Substitutions in a nanobody directed against a bacterial orphan protein

Target sequence: MQIKLPLAEEKKLTVLSRIEPGCLGPEGIKHVAAFCEFAQKQLSSLDSDFVHWQLSPRHDKNQAEMQYQLSNKTLSYQQAERYLALFDQSLDTFESHLHEQLAQLIDQYLGQ

Starting nanobody sequence: QVQLVESGGGLVQAGGSLRLSCAASRSVSNILFMGWYRQAPGKQRELVADITINGLTKYADSVKGRFTIARDNAKNTAYLQMNSLKPEDTAVYYCNAAIIGNDRAELWGQGTQVTVSS

A model of the two together, with the target as the first chain:
Amino acid sequence: MQIKLPLAEEKKLTVLSRIEPGCLGPEGIKHVAAFCEFAQKQLSSLDSDFVHWQLSPRHDKNQAEMQYQLSNKTLSYQQAERYLALFDQSLDTFESHLHEQLAQLIDQYLGQ
Amino acid sequence: QVQLVESGGGLVQAGGSLRLSCAASRSVSNILFMGWYRQAPGKQRELVADITINGLTKYADSVKGRFTIARDNAKNTAYLQMNSLKPEDTAVYYCNAAIIGNDRAELWGQGTQVTVSS
């Protein structure tokens, strides 16, 4: 079963990933906003046929690290899983791949 | 409270067609998914077809090419066109709907019997 890709923009899943400043080390609070801008550019081609990435700093612990949206409305995690299944993906593998990419981007950013 | 009302089931000879309808009992915005599941006696409930608010569809392999799901968002109604029906399609068909953002807003219809005779 195949969905025609790339999707029209209004059909894409918005994936918000909030970055903990501490992931960037002791001075992370100084770097996290710039890192999010850097990572946003680097991720722009990842799964871009069906995903819009949004990276931003995590301002407090009450904000979720991952949030999924369609048409500016937030999906539950079960709904995100059901949506990703249209593309033969599970939520677990989707998030693991993103987190691996983020770890690499953190290392790249800090090595500069 | 929103309820799903199914119609269109019945008895049909193999090779025939049926069209199922599922309507929300009142206007509801943000129905992300509408779809059908089916359950034959002694078997697990299985997905038949699913459609998103944006018209993306998914079908079980066993019905691909024979069944078509569509929805009319203005009427909060989904339709399942079932063509080239086989005795294996005999089951109770359940409409399902999920309202965006709330896991507890998943709704199920009471089911409609589809029987395909040889």

The site combined helical target residues, including K11, Q79, R82, Y83 and L86, with loop residues near the N terminus and around K73 to S76. In the starting model, nanobody L32 and F33 (CDR1) lay against target Q79, CDR2 covered a largely hydrophobic patch of target L7, Y83 and L86, and CDR3 ran alongside the K73 loop. Nanobody D50 and E106 formed salt bridges with target R82. All structures and effects described here were computed, and none was measured. Numbering is sequential along each chain rather than by an antibody scheme, and every substitution was made in the nanobody, on the best design then available (the working design).

With T57M in CDR2 and N102D in CDR3, affinity was predicted to increase. Position 57 only grazed target M1, I3 and L86 both before and after, and position 102 remained at the margin of target Q79. The contacts therefore did not explain the gain, and neither substitution could be credited alone. Both entered the working design.

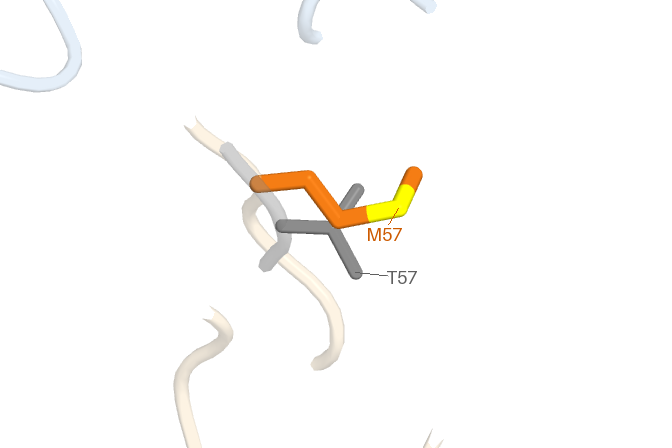
T57M, with no target residue near enough to draw; in all close-ups the old side chain is gray, the new one orange and target residues blue. These views use one predicted model apiece and draw its polar contacts as dashes; the text counts only contacts that most of the models share.

L56M was evaluated next, and the prediction was unfavorable. Leucine at this CDR2 position had rested against target I3, L7, Y83 and L86, whereas methionine gave up Y83 and reached F87. Both side chains are hydrophobic, so the cost may have reflected how the longer, more flexible one fitted these particular surroundings. Leucine was retained.

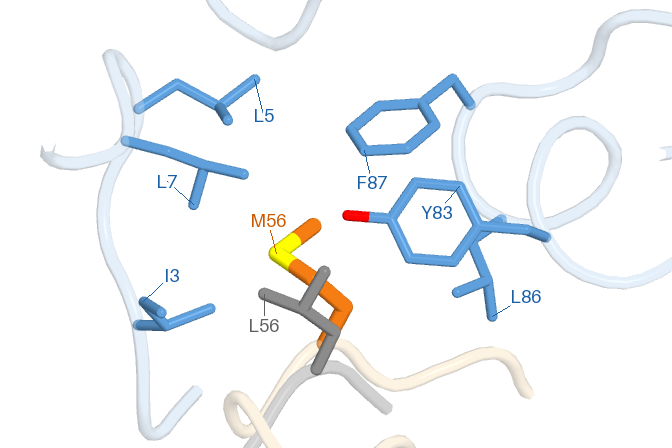
L56M beside target I3, L7, Y83, L86 and F87.

The computed effect of F33L, N96G, I99V and D103E together was strongly detrimental, and no reliable complex was obtained. Nanobody F33 had lain against target R82 and Y83, N96 had hydrogen-bonded to R82, and I99 had made a backbone hydrogen bond with Q79, while D103 was peripheral. Removing an aromatic ring and a polar partner from around R82 was a plausible cause, though untested in isolation.

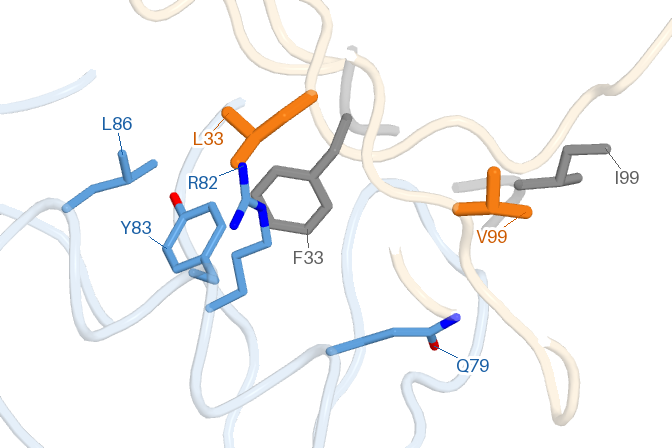
F33L and I99V near target Q79, R82, Y83 and L86.

The variant carrying F33E, T52Q, L56V and K58R was expected to bind far more weakly than the working design, and it could not be placed on the target with confidence. The replaced residues had together covered target Y83, L86 and their neighbors, with K58 also forming a salt bridge to target D88. A charge at position 33 and a polar amide at 52 may have suited this surface poorly.

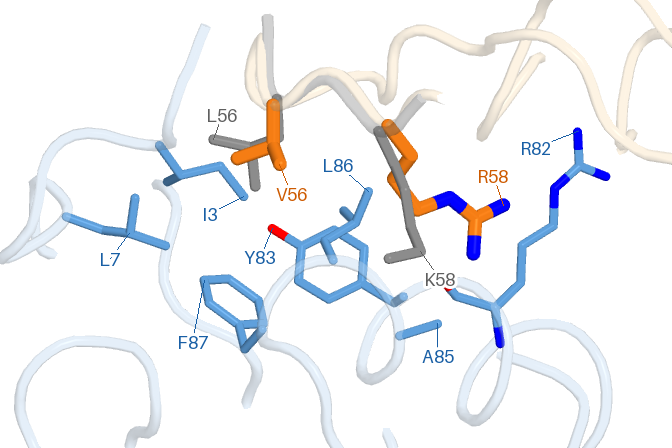
L56V and K58R, overlaid on the working design's pose, with target I3, L7, Y83, L86 and F87.

With I99L and D103S, both in CDR3, predicted affinity decreased. Leucine preserved the backbone hydrogen bond with target Q79, and serine still brushed target S76. The larger changes lay elsewhere: nanobody L32 gained target L70, but T52 left target Y83 and the K58 salt bridge to target D88 was lost. This suggested a shift in the overall fit, and the variant was set aside.

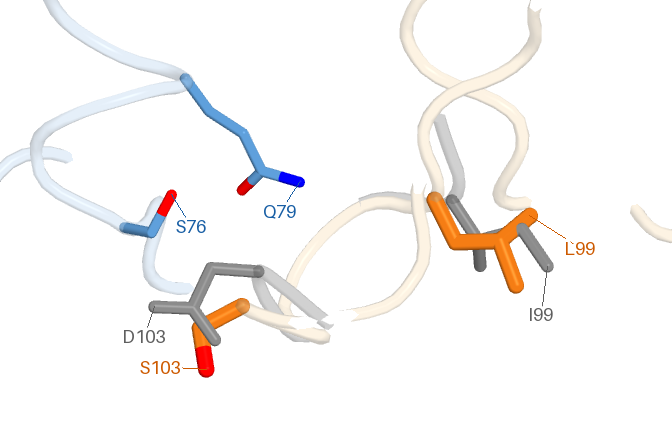
I99L and D103S with target S76 and Q79.

For F33E with G101N, the prediction was highly unfavorable, with no dependable binding mode. Glutamate might in principle have paired with target R82, but it removed the ring that lay against R82 and Y83. Nanobody G101 had only skirted target T74 and Q79, although glycine can permit loop conformations that other residues resist. Either change could have been responsible.

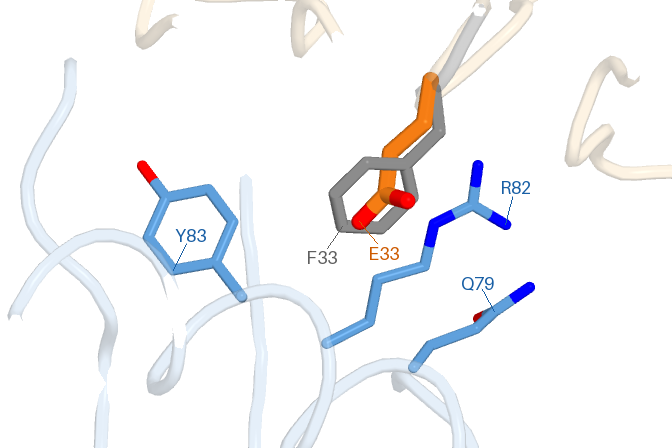
F33E, overlaid on the working design's pose, with target Q79, R82 and Y83.

The modelled effect of F33L, G35S, K58Y and I100V was severely detrimental, and the position of the nanobody became uncertain. The substitutions shrank F33 beside target R82 and Y83, added a side chain at position 35 near R82, removed the charge that paired with target D88, and shortened I100 against target L70, K73 and L75. Their contributions could not be separated.

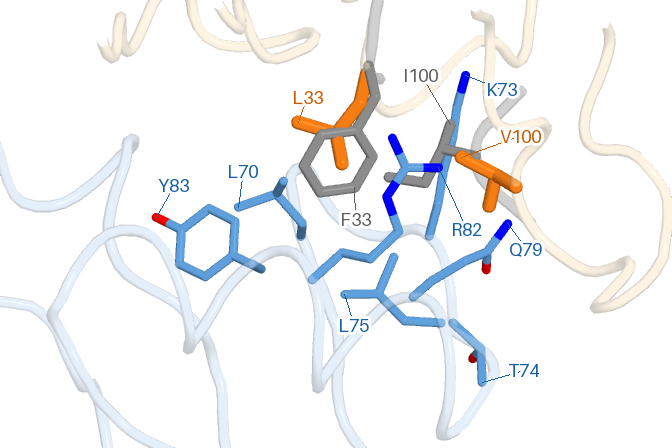
I100V and F33L with target L70, K73, L75, Q79, R82 and Y83.

The D102E and D103L variant was predicted to bind much more weakly than the working design and yielded no credible complex. The two aspartates had made only glancing contact with target Q79 and, for D103, S76, so direct contacts did not account for the loss. An effect on the shape of CDR3 was possible.

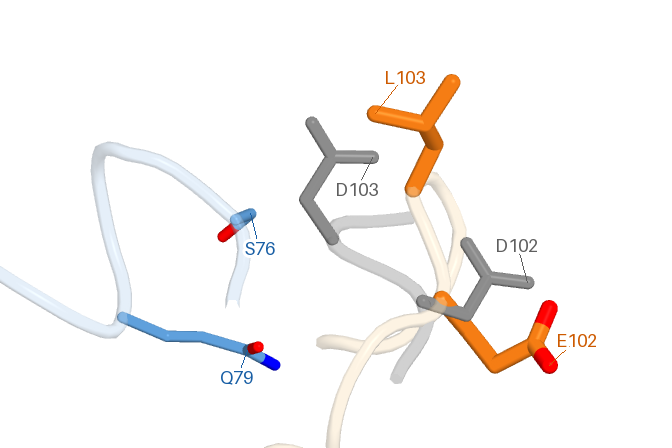
D103L and D102E near target S76 and Q79.

With K58R and I99Y, computed affinity fell sharply, and again no trustworthy arrangement emerged. Arginine kept the charge with which K58 had engaged target D88, but brought a broader group alongside target A85 and L86. Tyrosine added considerable bulk where the nanobody had made a backbone hydrogen bond with target Q79. Crowding at either position was conceivable, and the working design stood unchanged.

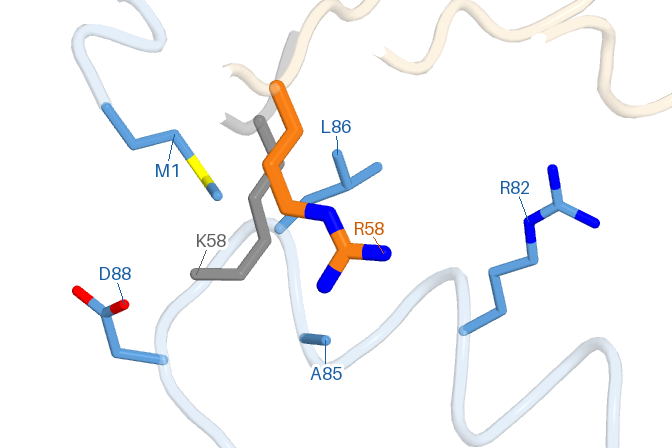
K58R with target R82, A85, L86 and D88.

T52W was assessed alone, and the prediction was favorable. Threonine at this CDR2 position had contacted only target Y83, whereas tryptophan spanned R82, Y83 and L86. The broad indole ring probably suited a surface formed by an arginine, an aromatic ring and a leucine. The gain came even though nanobody F33, L56 and K58 lost contact with target Y83, L86 and A85, respectively. W52 was carried forward.

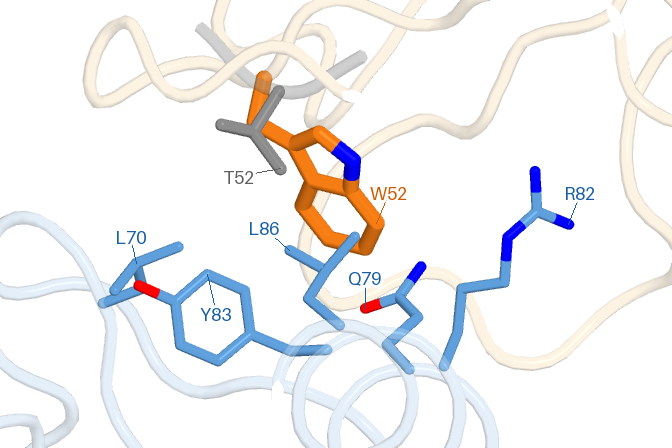
T52W among target L70, Q79, R82, Y83 and L86.

The predicted effect of L56M with K58Y was detrimental. Methionine kept target I3, L7 and Y83 and added F87, while tyrosine exchanged the contact of lysine with target L86 for one with Q2. Neither position now covered L86, which may have mattered, but the extra reach of methionine evidently did not guarantee improvement. The pair was not adopted.

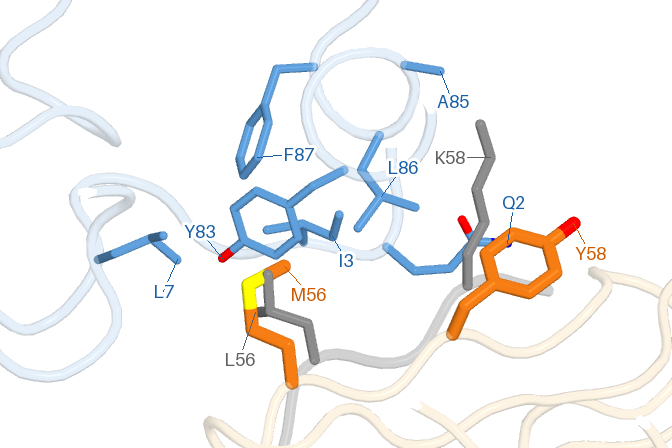
L56M and K58Y with target Q2, I3, L7, Y83, L86 and F87.

The variant with L32W and I99S was expected to bind far less well than the working design. Tryptophan in CDR1 kept target L75 and Q79 and added L70, and serine preserved the backbone hydrogen bond with Q79. However, nanobody N30 left target K73 and D102 lost its backbone hydrogen bond with Q79, despite new CDR2 contacts at target A85 and L86. The larger ring or the smaller residue at 99 may have unsettled the neighboring loops.

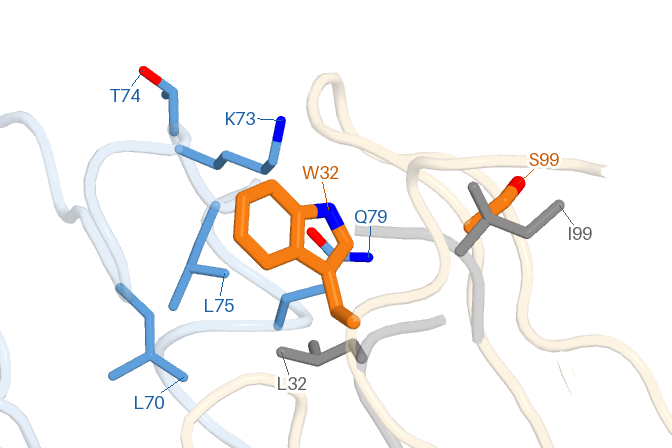
L32W and I99S with target L70, K73, L75 and Q79.

With I100T and D102E, affinity was predicted to remain about the same. Threonine stayed against target K73 but lost L75, and glutamate maintained the backbone hydrogen bond with target Q79. Nanobody I53 and L56 picked up target S71 and F87, respectively. Position 100 thus appeared to tolerate a polar residue, but neither substitution was retained.

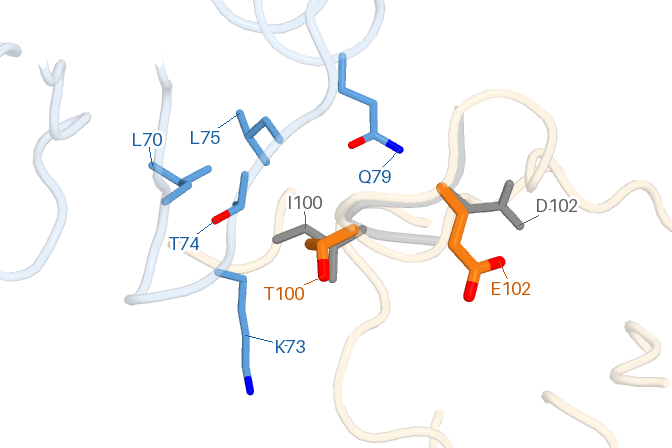
I100T and D102E with target K73, T74, L75 and Q79.

N54K with Y59H received an unfavorable prediction. Nanobody N54 had rested against target K11 and hydrogen-bonded to both the K11 backbone and Y83. Lysine lost these bonds and made only fleeting contact with target E10, K11 and S71, while histidine gave up a marginal contact with target M1. Loss of the short amide was the likelier cause, and the working design kept N54.

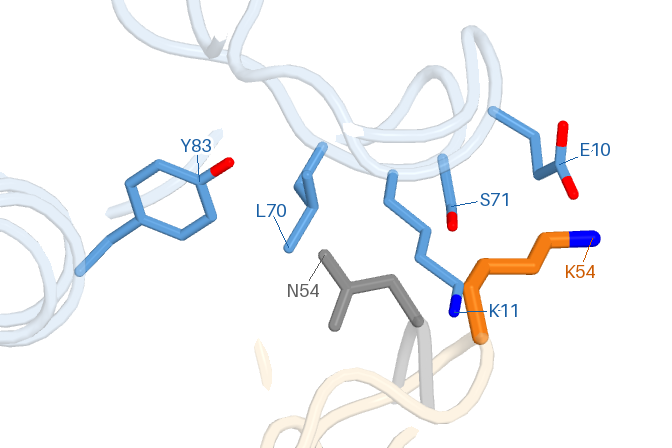
N54K near target E10, K11, S71 and Y83.

The computed effect of N30Q with L56V was beneficial. Glutamine in CDR1 lay against target K73, as asparagine had, and valine kept target I3 and L7 while relinquishing Y83. The contacts offered no clear reason for the gain, although they suggested that position 56 need not touch Y83 with W52 present. Both substitutions joined the working design.

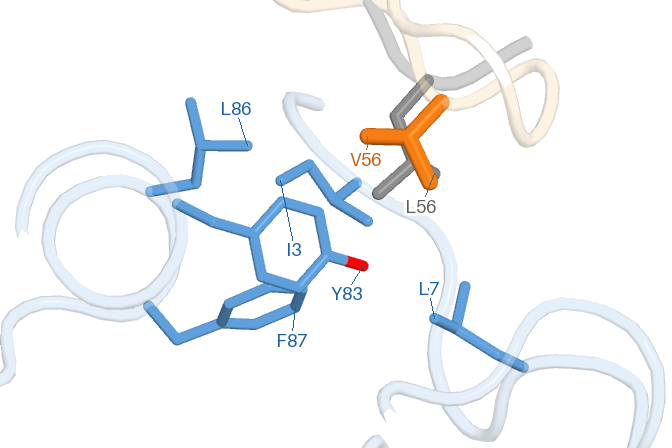
L56V with target I3, L7, Y83, L86 and F87.

The variant combining Y59P, I99L, I100V and D102I was predicted to bind more weakly than the working design. Backbone hydrogen bonds with target Q79 persisted at positions 99 and 102, valine lost target L75, and proline remained peripheral, near target M1. Nanobody K58 regained its salt bridge with target D88, which was not enough to compensate. No single cause stood out, and the variant was dropped.

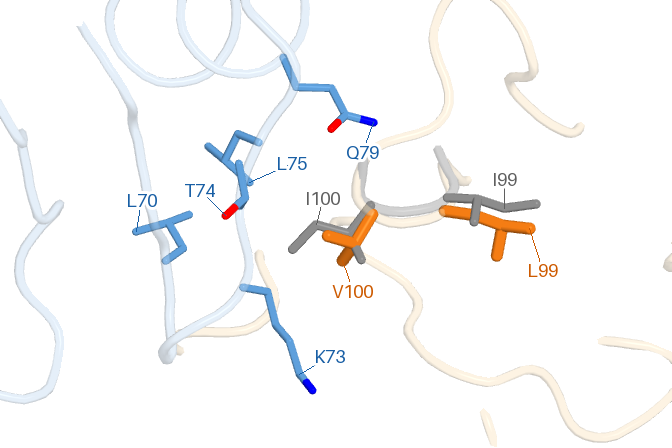
I100V and I99L with target K73, T74, L75 and Q79.

With F33I, V56M, K58Y and I100N, modelled affinity increased. Position 33 moved from target R82 to Q79, and asparagine traded packing against target K73 and L75 for a backbone hydrogen bond with Q79. Methionine left target L7 but covered I3, Y83, L86 and F87, and tyrosine held L86 while leaving Q2. Elsewhere, nanobody Q30 gained a backbone hydrogen bond with target K73, and L32 shifted from target Q79 toward L70 and K73. Nanobody W52 released target L86, and Y37 lost a hydrogen bond to target R82. Since M56 and Y58 had been unfavorable as a pair earlier, their value probably depended on the accompanying changes. All four substitutions were carried forward.

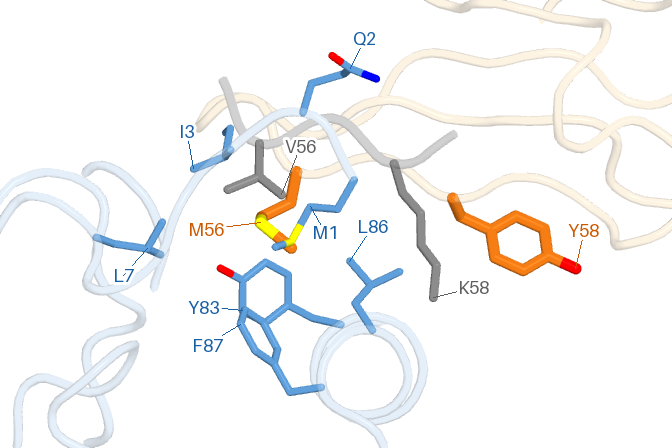
V56M and K58Y with target I3, L7, Y83, L86 and F87.

For S29R, Y58E, I99T and G101D, the prediction was strongly unfavorable. Aspartate abolished the backbone-to-backbone hydrogen bond between nanobody G101 and target T74, and arginine made no stable contact. Glutamate still met target L86, placing a charge against a hydrophobic residue, and position 99 switched its backbone hydrogen bond from target K73 to Q79. The bonds made by nanobody Q30 and N100 also disappeared, as did the I33 contact with target Q79, suggesting that the loops had lost their alignment. The variant was not kept.

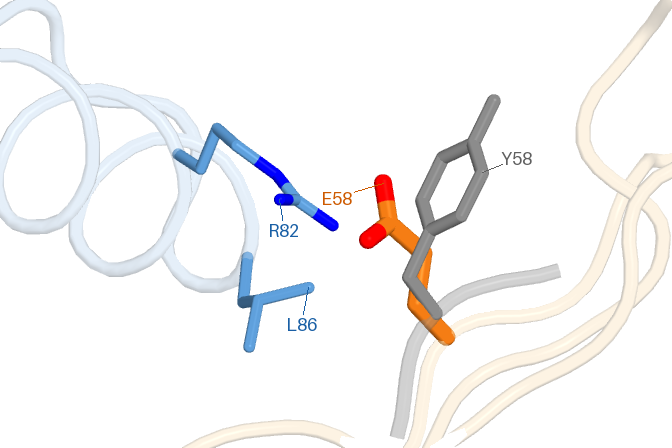
Y58E with target R82 and L86.

The best design overall carried N30Q, F33I, T52W, L56M, T57M, K58Y, I100N and N102D. Its interface was modelled with confidence, and it was predicted to bind far better than the starting nanobody.

Final nanobody sequence: QVQLVESGGGLVQAGGSLRLSCAASRSVSQILIMGWYRQAPGKQRELVADIWINGMMYYADSVKGRFTIARDNAKNTAYLQMNSLKPEDTAVYYCNAAINGDDRAELWGQGTQVTVSS

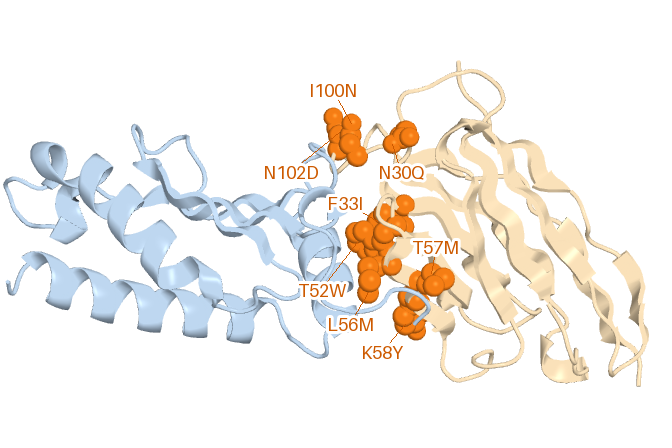
The whole final complex, with the target pale blue, the nanobody pale orange and side chains that differ from the start as orange spheres.

The predictions favored a large aromatic residue at nanobody position 52, the only gain traced to a single substitution; in the final model W52 covered target L70, L75, Q79, R82 and Y83. Around it, they favored hydrophobic residues at 32 and 33, against target L70, L75 and Q79, and at 56, against the patch around target I3, where the preferred size depended on context. Tyrosine at 58 covered target L86. The polar anchors were nanobody N54, bonded to target K11 and Y83, and D50, which paired with target R82 but was never varied. Nanobody Q30, I99, N100 and G101 supplied backbone hydrogen bonds with target K73, T74 and Q79.

The predictions argued against lysine at 54, tryptophan at 32, glutamate at 33 or 58, and any replacement tried for I99, G101 or D103, although each of these was tested only in combination. Overall, they favored close hydrophobic packing around target Y83, with CDR1 and CDR3 held in position to hydrogen-bond along the target's K73 loop.